# Side-chain substitutions in a minibinder against a Sphingobacterium DUF4352 protein

The target is a DUF4352 domain-containing protein from Sphingobacterium: MLLFLGQFSYAQSDKIEKEPLIVDDIQIDVKSVQVDAKKKTISIELFLTSYTKGGRELKMNTYGIQAVDIKGEKHFFGTIGLGNVLVKLEDKQNYMNYFMKMDEPVLMKVVVFNWVKGKPKELLVVFEDSEEEGHYIETAVQL

The starting minibinder has 69 residues: VREVNGGTLVFSFPDFIKKFIAFFGKPYEDEPDPEEADRIILRFALSNARTEEQREIVRRLLREAVEAR

Predicted starting complex, target first:
Amino acid sequence: MLLFLGQFSYAQSDKIEKEPLIVDDIQIDVKSVQVDAKKKTISIELFLTSYTKGGRELKMNTYGIQAVDIKGEKHFFGTIGLGNVLVKLEDKQNYMNYFMKMDEPVLMKVVVFNWVKGKPKELLVVFEDSEEEGHYIETAVQL
Amino acid sequence: VREVNGGTLVFSFPDFIKKFIAFFGKPYEDEPDPEEADRIILRFALSNARTEEQREIVRRLLREAVEAR
């Protein structure tokens, strides 16, 4: 008999499933995903943590940030919060610039309106490359 | 466009604009005036440009996308 209640406590394979997503010296962690079917909204919260010594400027490209539904269709944000800065889609602000201190998490909150597709699959996070000016990094964050 | 680690892409400016136009153009089917829809797409795509050279790239790429329809 191979009864493995110990495999439950061996959810240490979670460590394998929880490898950090680190892009351009920024760790991206999913804090929460909230689906409100009545209001037809989703809310996605991430923590962004920079490991750059002395800090760094994060140049988030807002129009590149898109929620991906289960059919693979992409949706613009309704609002993006990055720390204490809030941008709405109608503000037509292409960038959110935020200075990140080393090791200090920054809360990013994305709200998508008119959402009827159930649980979102991915959030595309887009920011300017710290090393190649004019280049954009796009990372698909699994939700 | 080049891939860096699974799930991460790096785009040059023209590559990013092509992707933007393709995505942003799809949802304006409900706009009754196609010229107004194109103007809206142009405005949003131009918001990615910081130089006149980049703005010229955006205009050219949008024109090409419209003409390919």

The site combines a strand edge with an adjoining surface of aromatic, polar and charged residues. The binder's second strand and the loop before it form backbone hydrogen bonds with target Tyr136, Glu138 and Ala140. Its first helix lies across target Asn61, Val126 and Phe76, and its second helix reaches target Lys92.

All structures and changes in binding are computational predictions, unconfirmed by measurement. Each mutant is made from and compared with the parent sequence, the best design up to that point.

## The helical face

In this binder, F23I, P27A, F44L and T51N together boost predicted binding greatly. In the second helix, Phe44 rests on target Lys92, whereas Leu44 lies against target Tyr63 and makes a backbone hydrogen bond to target Asn94. In the first helix, Ile23 gives up target Gln66 but keeps Phe76, which binder Ala27 now also meets. Removing proline may steady that helix. Loop residue 51 makes no lasting contact in either form, and binder Val10 leaves target His135. No single substitution can be credited, and all four enter the parent sequence.

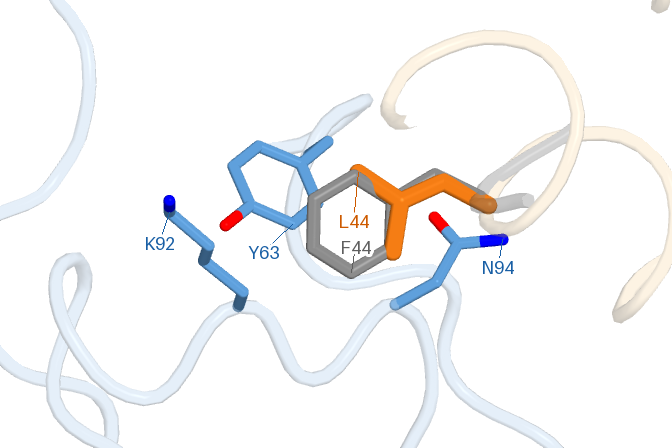
F44L beside target Tyr63, Lys92 and Asn94, with the old binder laid onto the new pose, the old side chain gray, the new one orange and target residues blue. Dashes in these pictures mark polar contacts in a single prediction; the discussion ignores those that don't recur across predictions.

With F24M and L44E, predicted binding goes down sharply, and the parent sequence is kept. Binder Phe24 and Leu44 both lean on target Tyr63, one from each helix, while the mutant has no reliable pose. A carboxylate may be costly to bury against that ring, although the loss of Phe24 could also contribute.

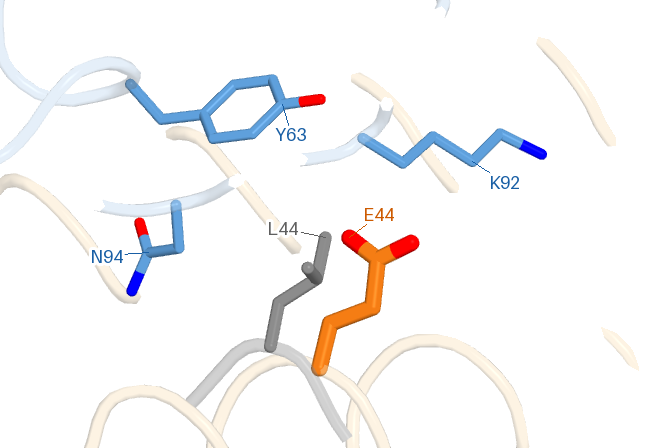
L44E laid onto the earlier design's pose, with target Tyr63, Lys92 and Asn94.

## The paired strand and neighbouring helices

The mutant carrying T8E and S12L is predicted to underperform the parent sequence by a wide margin. Strand residue Thr8 normally hydrogen-bonds to target Thr139, and loop residue Ser12 only grazes target His135. The mutant cannot be placed with confidence, but glutamate plausibly disturbs the threonine pairing while adding charge to an already acidic edge.

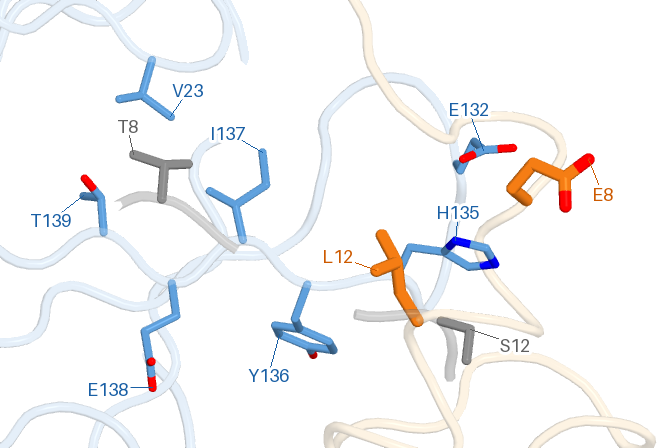
T8E and S12L laid onto the earlier design's pose, with target Val23, Glu132 and His135 through Thr139.

F13H is computed to be strongly affinity-reducing. Phe13, at the start of the binder's first helix, covers target Gly134, and the histidine mutant finds no convincing pose. Glycine leaves its backbone accessible to a flat ring, and the smaller, more polar imidazole may cover it poorly.

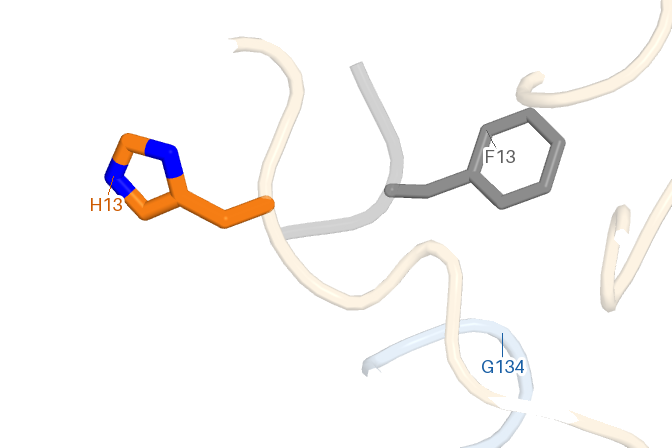
F13H laid onto the earlier design's pose, with target Gly134.

Following F11T, F13E, F20S and I23D, the target is expected to be bound far less well. The original binder residues lie against target Glu138, Gly134, Asn94 and Phe76, respectively, and Phe11 also pairs with the backbone of target Tyr136. No dependable complex emerges, probably because so much nonpolar surface becomes polar or acidic at once.

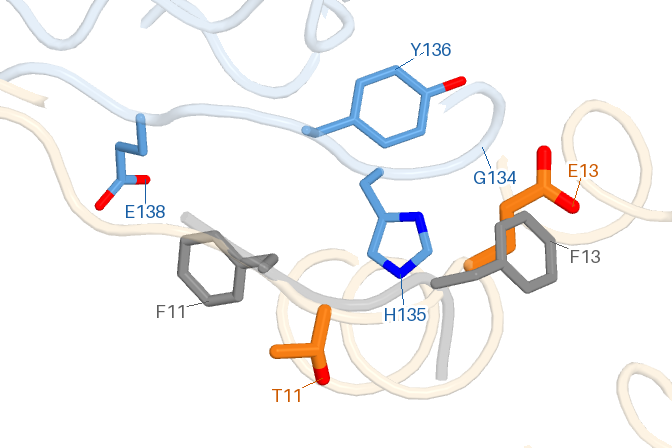
F11T and F13E with target Gly134, His135, Tyr136 and Glu138.

Combining L9N, S12F, R43D and S47V severely reduces predicted binding. In the parent sequence, Leu9 pairs with the backbone of target Glu138, while Ser12 and Arg43 make only glancing contacts. Ser47, in the second helix, hydrogen-bonds to target Lys59 and Asn94 and touches Tyr95. Valine lacks its hydroxyl, and asparagine generally suits strands less than leucine does, but with the mutant's pose unresolved, neither explanation can be singled out.

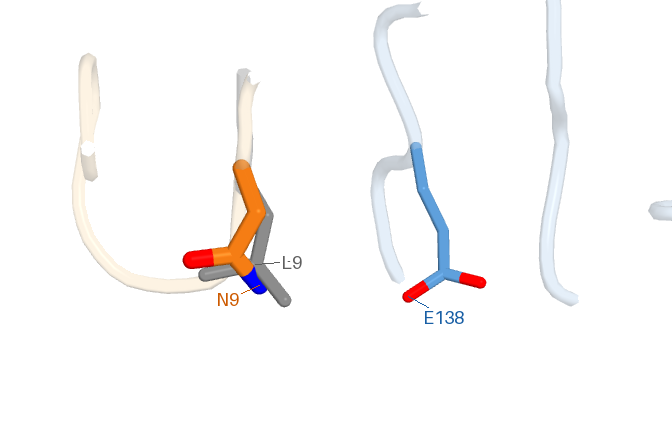
L9N with target Glu138.

With G7M, F13Y, F20Y and I23W, modelled binding falls. Each larger binder residue nevertheless adds contacts: Met7 in the loop reaches target Gln142, Tyr13 meets target Tyr136, Tyr20 hydrogen-bonds to target Asn94, and Trp23 spreads onto target Tyr63 and Gly64. Meanwhile, binder Asn48 loses its hydrogen bonds to target Asn61 and Asn94, and binder Thr8 loses its packing against target Thr139. The added bulk may displace interactions worth more than those it creates.

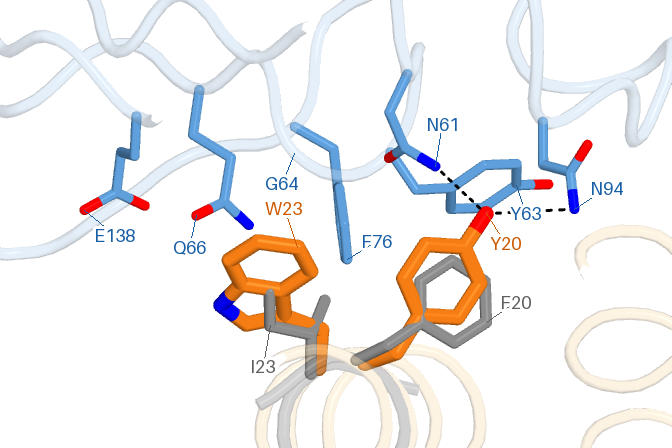
I23W and F20Y with target Asn61, Tyr63, Gly64, Gln66, Phe76, Asn94 and Glu138.

A binder carrying F11Y, F16S, F20L and F24R falls far short of the parent sequence in predicted binding. Its placement is uncertain, so only the former contacts offer clues. Binder Phe16 sits among target Asn61, Val126 and Tyr136, a space serine is unlikely to fill, and Arg24 puts a charge where a ring met target Tyr63. The milder substitutions at positions 11 and 20 cannot be judged separately.

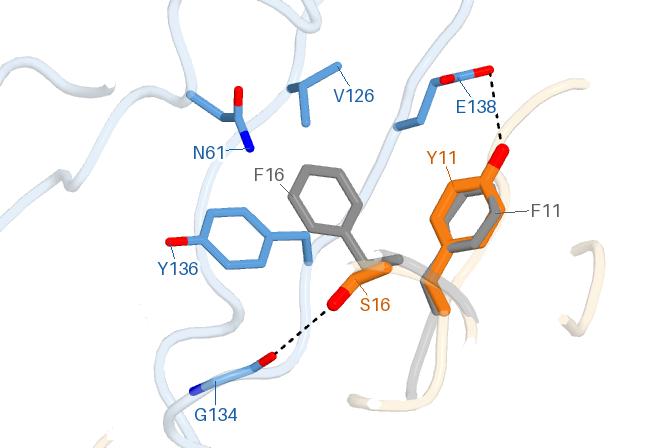
F11Y and F16S with target Asn61, Val126, Gly134, Tyr136 and Glu138.

L44V alone is affinity-reducing in the prediction. Valine retains the contact with target Tyr63 and the backbone hydrogen bond to target Asn94, and even adds packing against the latter, so the contacts do not explain the decline. Its shorter, β-branched side chain may suit the second helix less well.

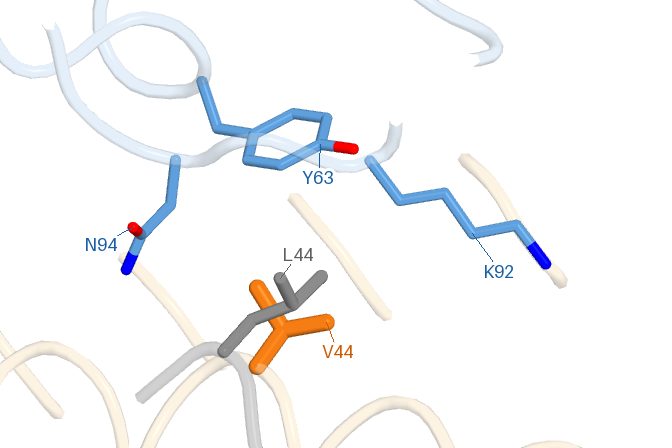
L44V with target Tyr63, Lys92 and Asn94.

After L9K, F16L, F24D and Q54H, much weaker binding is expected. These substitutions put a charge on the paired strand, remove the rings facing target Val126 and Tyr63, and replace a third-helix glutamine that hydrogen-bonds to the backbone of target Glu133. No trustworthy pose remains to indicate which change matters most.

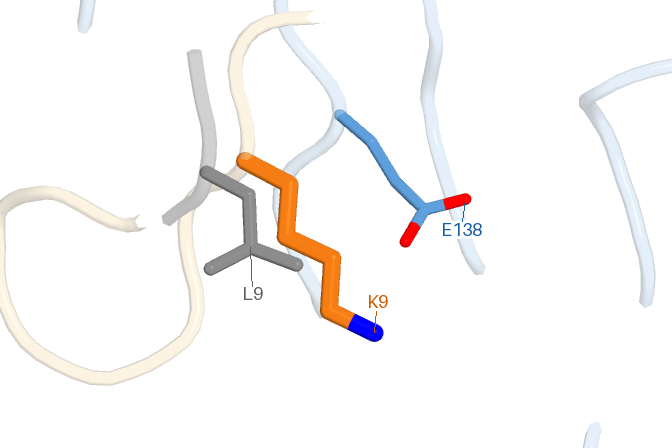
L9K with target Glu138.

Together, T8H and I40M cut predicted binding substantially. Binder His8 touches target Val23, Ile137 and Thr139 but lacks threonine's hydrogen bond to Thr139. In the second helix, Met40 settles against target Lys92, which Ile40 only brushes. Losing the hydrogen bond may outweigh the extra packing, consistent with the T8E mutant, although neither isolates position 8.

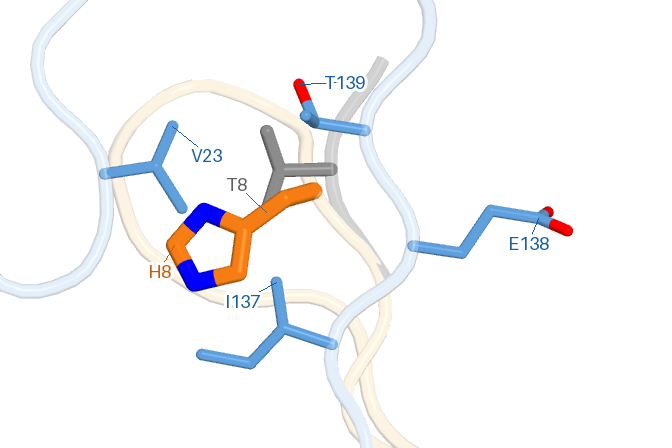
T8H with target Val23, Ile137, Glu138 and Thr139.

## The salt bridges and the surface around target Asn61

With R50V, computed binding goes down. Arg50, in the loop after the binder's second helix, forms a salt bridge with target Glu128 and lies against Glu133, whereas valine scarcely reaches either. Losing the ion pair apparently costs more than is gained by removing a positive charge near target Lys59.

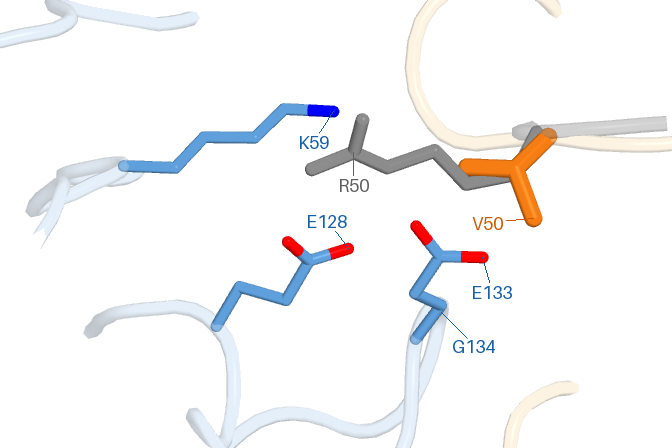
R50V with target Lys59, Glu128, Glu133 and Gly134.

The K19N mutant is predicted to bind far more weakly than the parent sequence. Lys19, on the first helix, forms a salt bridge with target Glu138 despite the nearby target Lys74. With asparagine there is no well-defined pose, suggesting that a short, neutral amide cannot replace lysine's reach and charge.

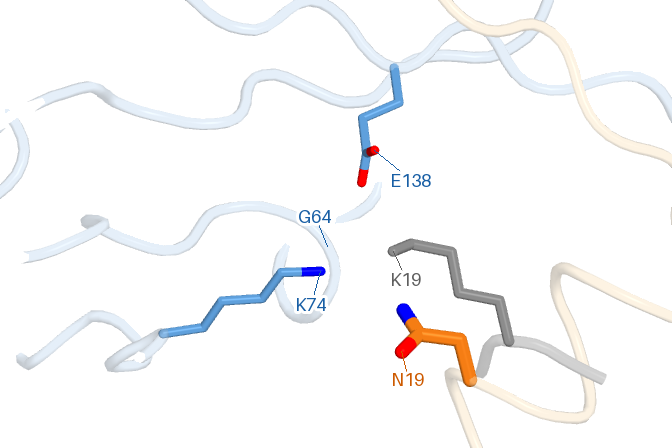
K19N with target Gly64, Lys74 and Glu138.

The pair F16Y and A27P is modelled as strongly affinity-reducing. No clear binding mode survives. Tyrosine may force a hydroxyl into the space beside target Val126 and Tyr136, while proline may distort the first helix where Ala27 meets target Phe76. The parent sequence still carries only the first four substitutions.

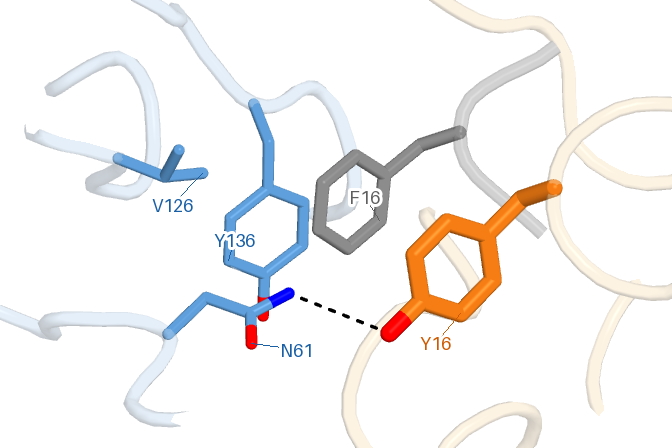
F16Y with target Asn61, Val126 and Tyr136.

Following R50K, the target is expected to be bound far better, and the substitution joins the parent sequence. Lysine keeps the salt bridge to target Glu128 and stays near target Lys59, but no longer rests on Glu133. Elsewhere, binder Arg2 pairs with target Glu132, binder Val10 regains target His135, and binder Phe13 trades packing for a backbone hydrogen bond to target Gly134. Binder Phe11 and Phe20 lose their packing against target Glu138 and Asn94, respectively. Together with R50V, this suggests that positive charge is useful here, though the contacts do not clearly explain lysine's large advantage.

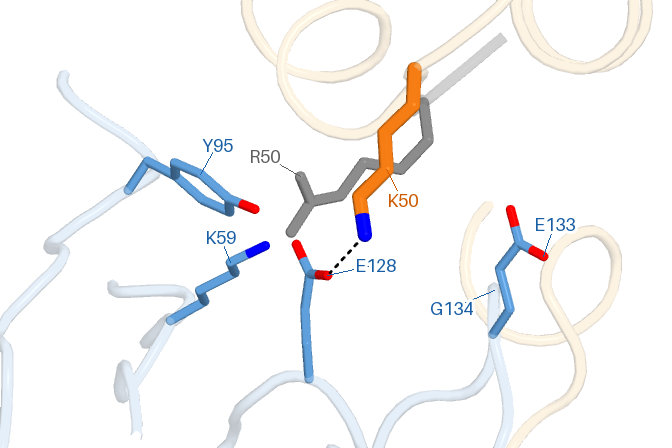
R50K with target Lys59, Tyr95, Glu128, Glu133 and Gly134.

In this new parent sequence, F20Q and F24L improve predicted binding, and both are retained. Binder Phe20 lies across target Asn61, Tyr63, Gly64 and Val126, whereas Gln20 hydrogen-bonds to target Asn61 and Asn94. An amide, being both donor and acceptor, plausibly complements these asparagines. Binder Leu24 keeps target Tyr63 but releases Asn94. The contacts just gained by binder Arg2, Val10 and Phe13 revert, while binder Ser47 and Lys50 regain target Lys59 and Glu133, respectively. The two substitutions' contributions cannot be separated.

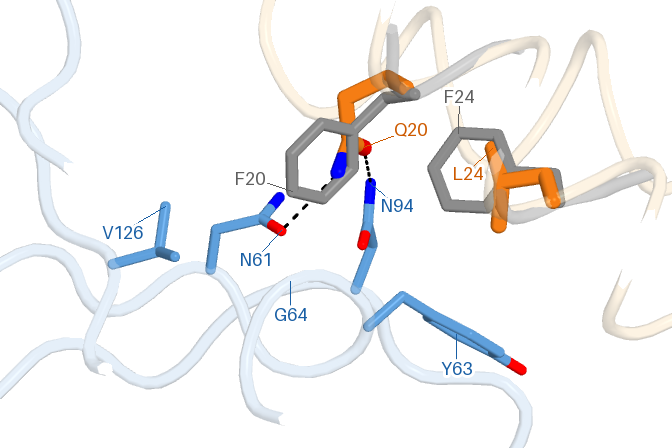
F20Q and F24L with target Asn61, Tyr63, Gly64, Asn94 and Val126.

## The interface as a whole

The best design carries F20Q, F23I, F24L, P27A, F44L, R50K and T51N: VREVNGGTLVFSFPDFIKKQIAILGKAYEDEPDPEEADRIILRLALSNAKNEEQREIVRRLLREAVEAR

Its interface is modelled with confidence, and its predicted binding is far better than that of the starting design.

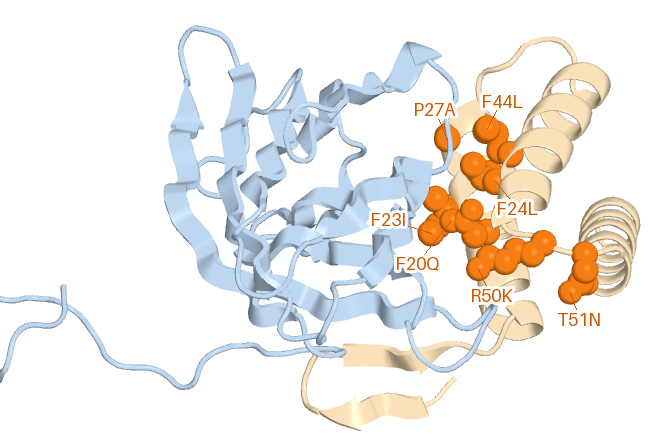
The final complex, with the target pale blue, the binder pale orange and side chains that differ from the start as orange spheres.

The predictions favor a binder strand paired with target Tyr136 through Ala140, with threonine at position 8 to hydrogen-bond to target Thr139. They favor phenylalanine at position 13, over target Gly134, and at position 16, against target Val126 and Tyr136. Around target Tyr63 and Phe76, the preferred binder surface is largely aliphatic, comprising Ile23, Leu24, Ala27 and Leu44. Among these positions, only 13 and 44 are tested individually.

The target's polar residues are best matched by polar partners: binder Gln20, Ser47 and Asn48 for the Asn61 and Asn94 patch, and binder lysines at 19 and 50 for Glu138 and Glu128. The predictions argue against removing either positive charge, placing acids on the nonpolar face, shortening Leu44 to valine and, less certainly, returning proline to position 27. They also caution against bulk that adds contacts at the expense of existing hydrogen bonds.